Target, a bacterial protein adenylyltransferase: MEKDFFEEYIKHTEPEKKEKAYAWSIGIGLQDVDGIKPSKYLIETAKQNIEGEISLEQAEKMITAYYEEKPSRDEERNKEADEVALRITRIITEPAFSFTPNEYLSIHYRLFKGIYSHAGQIREYNITKKEWILNEKSVTYGSFSELFKTLEYDLSQEKSFNYKNLNMDEIIKHLALFVSKLWQIHVFAEGNTRTTAVFFIKYLKTLGFEVGNELFSEHSWYFRNALVRANYNDLKNGVFKTTEYLEKFLRNLLLGEKNILKNRDLHI

Starting binder, a nanobody numbered sequentially: EVQLVESGGGLVQAGGSLRLSCAASGSINFFNKAGWYRQAPGKQRVVVASINLQGSADYSNSVKGRFTISRDNAKNTVYLQMNSLKPEDTAVYYCWLKFFLGKDYWGQGTQVTVSS

Predicted starting complex, target first:
């Protein structure tokens, strides 16, 4: 079974259709970070949008009607995957972007309004999340009492960071550190990885990077696990946090490298 | 300061091949995008091929299937492999480089002449 739903648009068509196909591929692929997949109906709806037959607004109405006609079509959270994939596609193609805490919260709201009751809301309790690659241990996430202040501080530090005179390796390392620290805050109860990815994609575009390729469509789960490994220490057992894996992902994403991205390599 | 060194031009018979190189040196981090342009006598400079940081390439219709643009990031170099050359490919070829968060740079140009 081909997993490249939009191959025909990426390889053999006009730049406008190619750009839309990449955006949809990112939106669809990012659902992997929460173990969900869009429906076949969403895939077909995306093709109509790529062809210029319908707008994103029309596509959204079609998805809404699809599940309203027969609610049982929502299997294994397909409705969430469909809606969020479309919303990601919309947000990453919009030119507007503010590098601010409020933008980060707004992205979460836009992705999850009507899906999570906490859309756009900072969590008010501490969380843990068991990770397979950590033998069911958890990263230490931000303290609920300091979430907005930490977010504000981290974004302000990045906003003032000077990229001048850095080489490629230094830039990749810095971006890996930035996105891993942003993700580690875990501002929300759920949806942190998809929100972080969308914010980071828009930020990368402001720096002049292109992000249209297969990385988020095919390797989003690796991206998530790389973020975990960038933020986990167990000094007693000799496990140290490392951006090594996230850097490999970023080199493939941004530089077109062909590093092997195997999730089992990330397991402690 | 950034310096561009172009090489590989010259005289070749129709049907032959040439490989152009453009190496960048100086205080640079890397190129987001690079390209080759050409200017035939009495005509405007036009794009021949471009390549982005990810390695995705675009070509003008007149050279598709005959020319291949590539880049070597370790050497800060962009190449243009020109096969099946035709007399209408005769032009001065210029490399163009877009520096990350920086300026555009143009090469001095290298003459390619294709005899029938």
């Amino acid at each position: 079974m081909e997993k490249d739903f939009f191959e025909e648009y990426i390889k053999h068509t006009e730049p406008e259709k190619k750009e839309k196909a990449y955006a949809w591929s990112i939106g669809i692929g990012l659902q992997d970070v929460d173990g969900i997949k869009p429906s076949k109906y969403l895939i077909e709806t995306a093709k109509q949008n790529i062809e210029g037959e319908i707008s994103l607004e029309q596509a959204e109405k079609m998805i809404t009607a699809y599940y309203e006609e027969k609610p049982s079509r929502d299997e294994e959270r397909n409705k969430e995957a469909d809606e969020v994939a479309l919303r990601i596609t919309r947000i990453i193609t919009e030119p507007a972007f503010s590098f601010t805490p409020n933008e980060y919260l707004s992205i979460h709201y836009r992705l999850f309004k009507g899906i999570y009751s906490h859309a756009g809301q900072i969590r008010e309790y501490n969380i843990t999340k068991k990770e397979w690659i950590l033998n069911e241990k958890s990263v230490t996430y931000g303290s609920f009492s300091e979430l907005f202040k930490t977010l504000e501080y981290d974004l302000s530090q990045e906003k003032s960071f000077n990229y001048k005179n850095l080489n490629m390796d230094e830039i990749i390392k810095h971006l890996a550190l930035f996105v891993s620290k942003l993700w580690q805050i875990h501002v929300f109860a759920e949806g942190n990885t998809r929100t972080t990815a969308v914010f980071f994609i828009k930020y990368l575009k402001t720096l002049g990077f292109e992000v249209g390729n297969e990385l988020f469509s095919e390797h989003s789960w690796y991206f998530r696990n790389a973020l975990v490994r960038a933020n986990y220490n167990d000094l007693k057992n000799g496990v140290f946090k490392t951006t090594e894996y996230l850097e490999k992902f970023l080199r493939n994403l941004l530089l077109g490298e062909k590093n092997i991205l195997k999730n089992r390599d990330l397991h402690i | 300061e950034v310096q561009l060194v172009e090489s590989g031009g010259g005289l070749v018979q129709a049907g032959g091949s040439l490989r152009l190189s453009c190496a960048a040196s100086g205080s640079i981090n890397f190129f987001n995008k690079a390209g080759w342009y050409r200017q035939a006598p009495g005509k405007q400079r036009v794009v021949v091929a471009s390549i982005n940081l990810q390695g995705s390439a675009d070509y003008s219709n007149s050279v598709k299937g005959r020319f291949t643009i590539s880049r070597d990031n370790a050497k800060n170099t962009v190449y243009l492999q020109m096969n099946s050359l035709k007399p209408e490919d005769t032009a001065v070829y210029y490399c163009w480089l877009k520096f990350f968060l920086g300026k555009d740079y143009w090469g001095q140009g290298t003459q390619v002449t294709v005899s029938s």

The site combined target loops (Y163–N167, G208–E210, G256) with helical residues, including hydrophobic M168, I171, L207 and L253–L255. The binder reached it through all three of its complementarity-determining regions (CDRs). All structures and outcomes here were computed, not measured.

The first design was I28K+N32L+G102N. Binder I28 (CDR1) and G102 (CDR3) had no steady contacts, and N32 (CDR1) grazed target G208. Once these mutations were in the sequence, predicted affinity was higher, making this the running best. K28 lay against target N165 and N167, L32 covered G208 and F209, and N102 hydrogen-bonded to the T206 backbone. Binder K33 also gained a salt bridge to target E210. Three underused positions now engaged the target, though their contributions could not be separated.

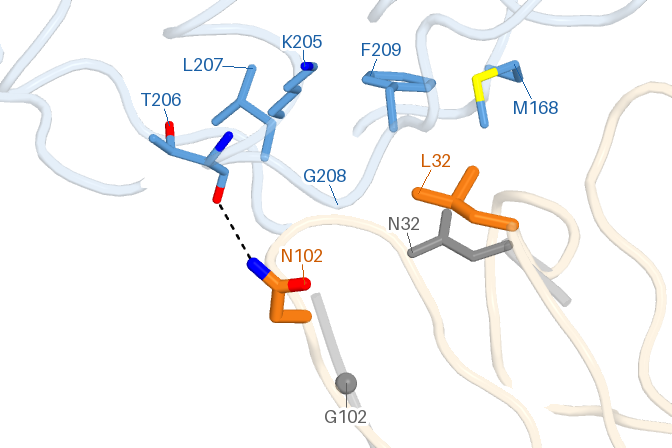
N32L and G102N near target T206, G208 and F209, with old side chains gray, new ones orange and target residues blue. Throughout, dashed lines are the polar contacts of just the one model drawn; some don't hold up in repeat predictions, and the text doesn't count them.

Next came F30I+L32F+K98D. Binder F30 (CDR1) had rested on target M168, L32 on G208 and F209, and K98 (CDR3) on G208. The modelled interface was far worse than the running best's. F32 additionally reached target M168, but I30 and D98 held no steady contacts. The shorter side chains at 30 and 98 probably fell short of the surface.

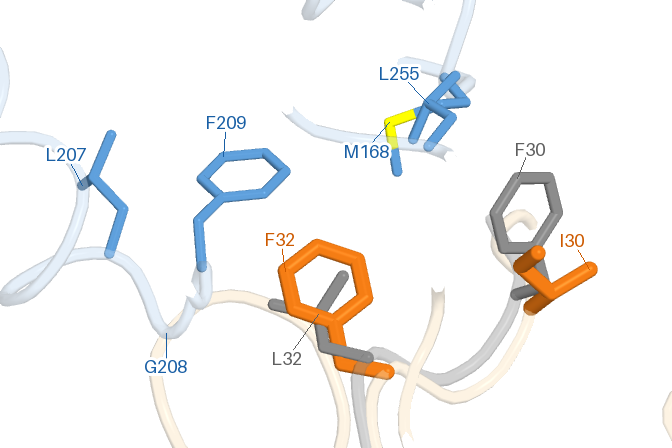
L32F and F30I near target M168, G208 and F209.

In K28G+F100I, the outgoing lysine had touched target N165 and N167, and the CDR3 phenylalanine Y163, I171, L207 and F209. The pair seemed to leave predicted affinity lower. I100 kept all four partners, whereas G28 only brushed the target, and binder N29 lost its hydrogen bond to the L166 backbone. Glycine's flexibility may have unsettled CDR1.

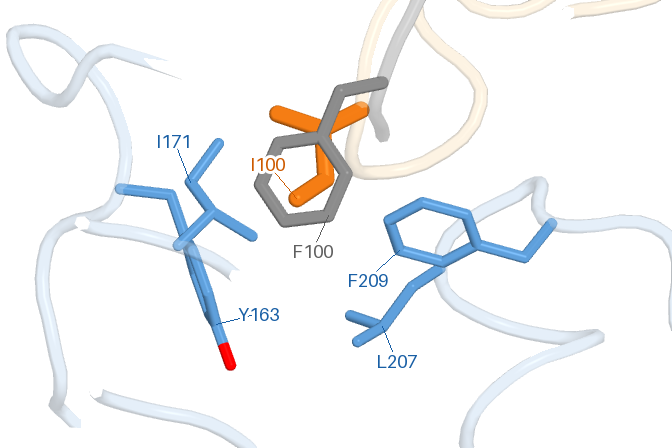
F100I among target Y163, I171, L207 and F209.

K33S+S56E+F100Y replaced binder K33's salt bridge to target E210, S56's hydrogen bond from CDR2 to target K18, and F100's hydrophobic ring. This binder was a much weaker predicted hit than the running best. E56 formed a salt bridge with target K18, but binder D58 lost its own, and S33 scarcely reached E210. Y100 bonded to the target's Y163 backbone and retained I171 while leaving L207 and F209. Lost charge pairing and a hydroxyl in a greasy pocket were both plausible costs.

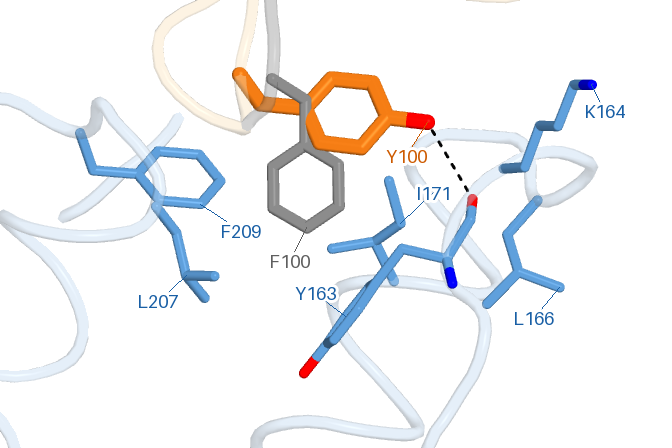
F100Y near target Y163, I171, L207 and F209.

K103E+D104E changed two CDR3 residues with no steady target contact. With these mutations introduced, computed affinity rose, and the design became the running best. Neither glutamate made a steady contact in this model, so contacts did not explain the gain. Added negative charge may have suited the target's lysines at a distance.

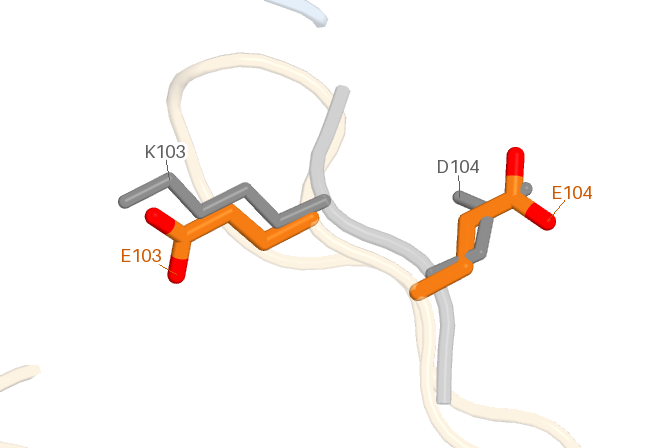
K103E and D104E, with no target residue close enough to draw.

L53F+D58N+L101N followed. In CDR2, L53 had leaned on target L255 and D58 had skimmed P15; in CDR3, L101 shared a backbone hydrogen bond with target L207. Once all three were in place, predicted affinity was much lower. The new residues kept the same contacts, leaving the drop unexplained, although a poorly fitting ring or the loss of leucine's hydrophobicity could have mattered.

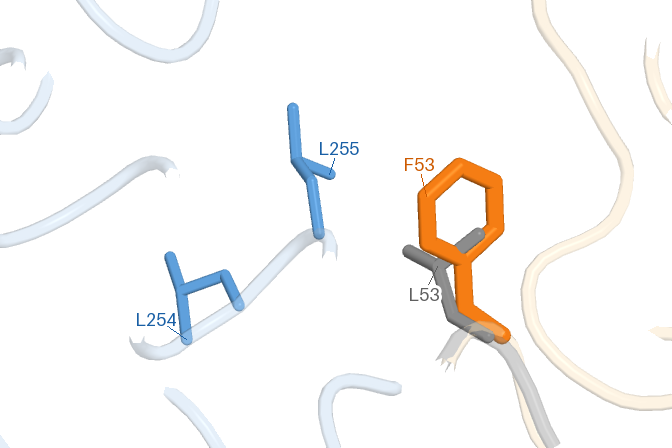
L53F beside target L254 and L255.

A34G+N102G removed a CDR1 alanine without steady contacts and the asparagine bonded to the target's T206 backbone. The computed interface was worse than the running best's. G34 remained out of contact, and G102 merely grazed target L207. The missing hydrogen bond was a likely cause, though two glycines could also have loosened the loops.

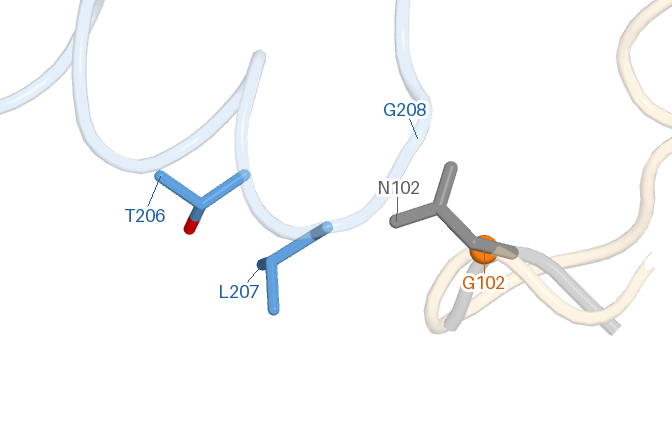
N102G near target T206, L207 and G208.

Before F30Y+L32P+Q54P, binder F30 touched target M168, L32 covered G208 and F209, and Q54 (CDR2) bonded to the L253 and L254 backbones beside G256. These mutations appeared to leave predicted affinity far lower. Y30 added target L255, but P32 lost F209 and P54 kept only G256. Proline cannot donate hydrogen bonds and restricts the backbone, so it probably suited neither loop.

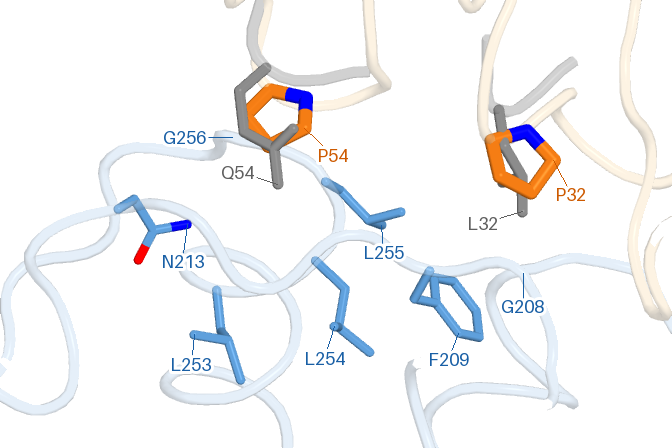
Q54P and L32P near target G208, F209 and L253–G256.

F100I was then tried alone, replacing the ring that sat among target Y163, I171, L207 and F209. This binder was a stronger predicted hit and became the running best. I100 held the same partners, while binder N29 gained target I171 and L53 gained F209 and L254. The smaller side chain may have let neighboring loops settle closer. In hindsight, K28G was the likely liability in the earlier pair.

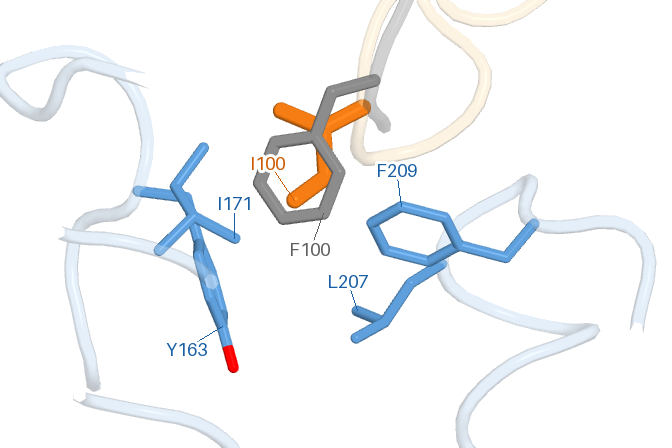
F100I against target Y163, I171, L207 and F209.

L53I+I100F changed the leucine spanning target F209, L254 and L255 and restored phenylalanine to the pocket I100 had filled. With both introduced, modelled affinity fell. F100 met the same pocket residues, but I53 retained only target L255, and binder N29 lost I171. The reversion alone could explain this, so isoleucine's cost at 53 remained uncertain.

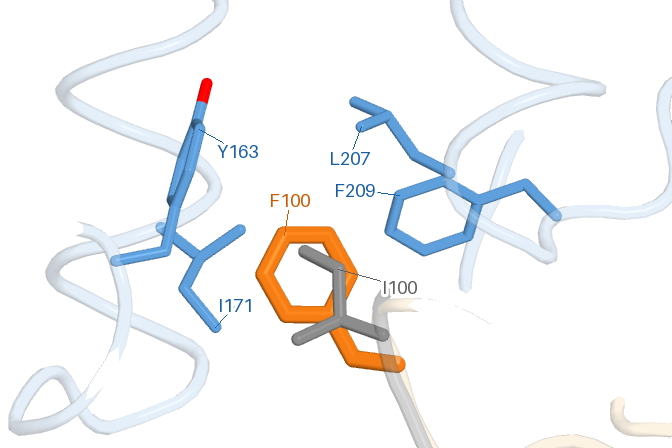
I100F among target Y163, I171, L207 and F209.

K28S+F30Q+Q54T altered the binder's contacts with target N165 and M168, along with Q54's hydrogen bonds to the E210, L253 and L254 backbones. Once these were in the sequence, expected affinity was lower. S28 bonded to the target's N165 backbone, but Q30 hardly met M168, and T54 rested on L255 and G256 without those bonds. Threonine was probably too short, and glutamine too polar for methionine.

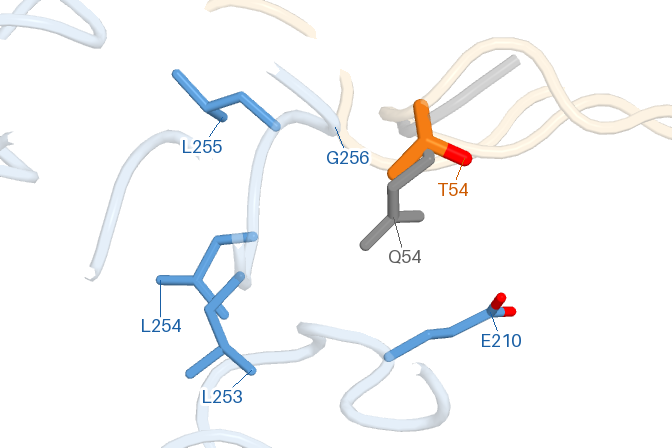
Q54T near target E210 and L253–G256.

L32K alone replaced the leucine lying over target G208 and F209. The predicted interface was far worse than the running best's. K32 stayed on target G208 and bonded to its backbone but left F209, while binder K98 lost its own hold on G208. A new hydrogen bond apparently could not repay lost hydrophobic packing and a displaced neighbor.

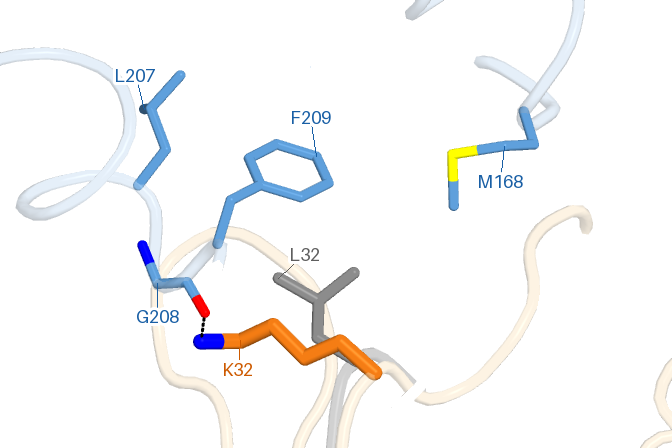
L32K near target L207, G208 and F209.

In K28F+N102I+E103Y, binder K28 had touched target N165, N102 had bonded to the T206 backbone, and E103 had by now formed a salt bridge with K164. The combination seemed to leave computed affinity much lower. F28 lay against target K164, I102 rested on T206 and G208 without the hydrogen bond, and Y103 had no steady partner. This polar edge probably needed polar partners.

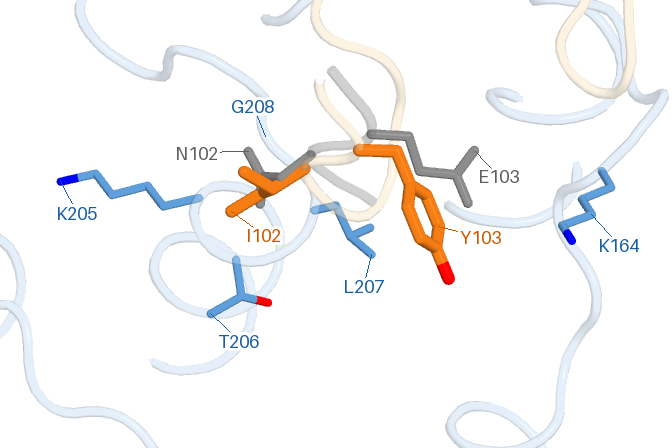
N102I and E103Y near target K164, T206 and G208.

K28G+F30T+K98M changed the residues touching target N165 and M168 and the lysine bonded to the G208 backbone. This binder was a weaker predicted hit than the running best. G28 and T30 made only glancing contacts, and M98 touched target G208 without bonding to it. Binder N29 found new backbone bonds but lost target N167 and I171. Smaller CDR1 side chains and the missing lysine amine may each have contributed.

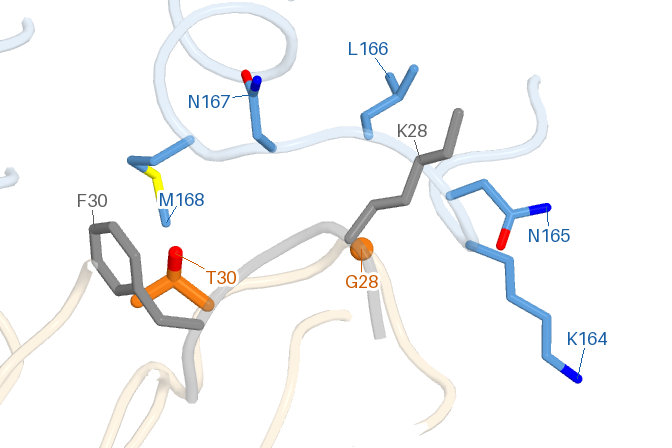
K28G and F30T near target K164–M168.

The best design overall carried I28K+N32L+F100I+G102N+K103E+D104E. It was predicted to bind far better than the start, with a confidently modelled interface.

Final sequence: EVQLVESGGGLVQAGGSLRLSCAASGSKNFFLKAGWYRQAPGKQRVVVASINLQGSADYSNSVKGRFTISRDNAKNTVYLQMNSLKPEDTAVYYCWLKFILNEEYWGQGTQVTVSS

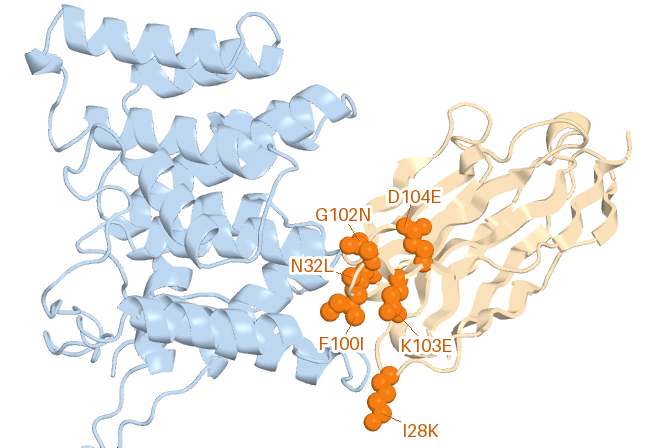
The final complex, with the target pale blue, the binder pale orange and mutated side chains as orange spheres.

For this target, the predictions favored a hydrophobic center ringed by polar contacts. The clearest preferences, both isolated by single mutations, were isoleucine over phenylalanine at binder position 100, among target Y163, I171, L207 and F209, and leucine over lysine at 32, above G208 and F209. Binder F30 on target M168 and L53 on F209, L254 and L255 completed the center.

Around it, on evidence from combined mutations, the models favored binder N29, Q54, K98 and N102 as hydrogen-bond partners for exposed target backbone, and K28 against target N165. They also favored complementary charges, with binder K33 facing target E210 and E103, introduced alongside E104, facing target K164. They disfavored charge at 32, and designs that put glycine or proline into contacting loops, shrank F30, or traded the rim's polar side chains for hydrophobic ones.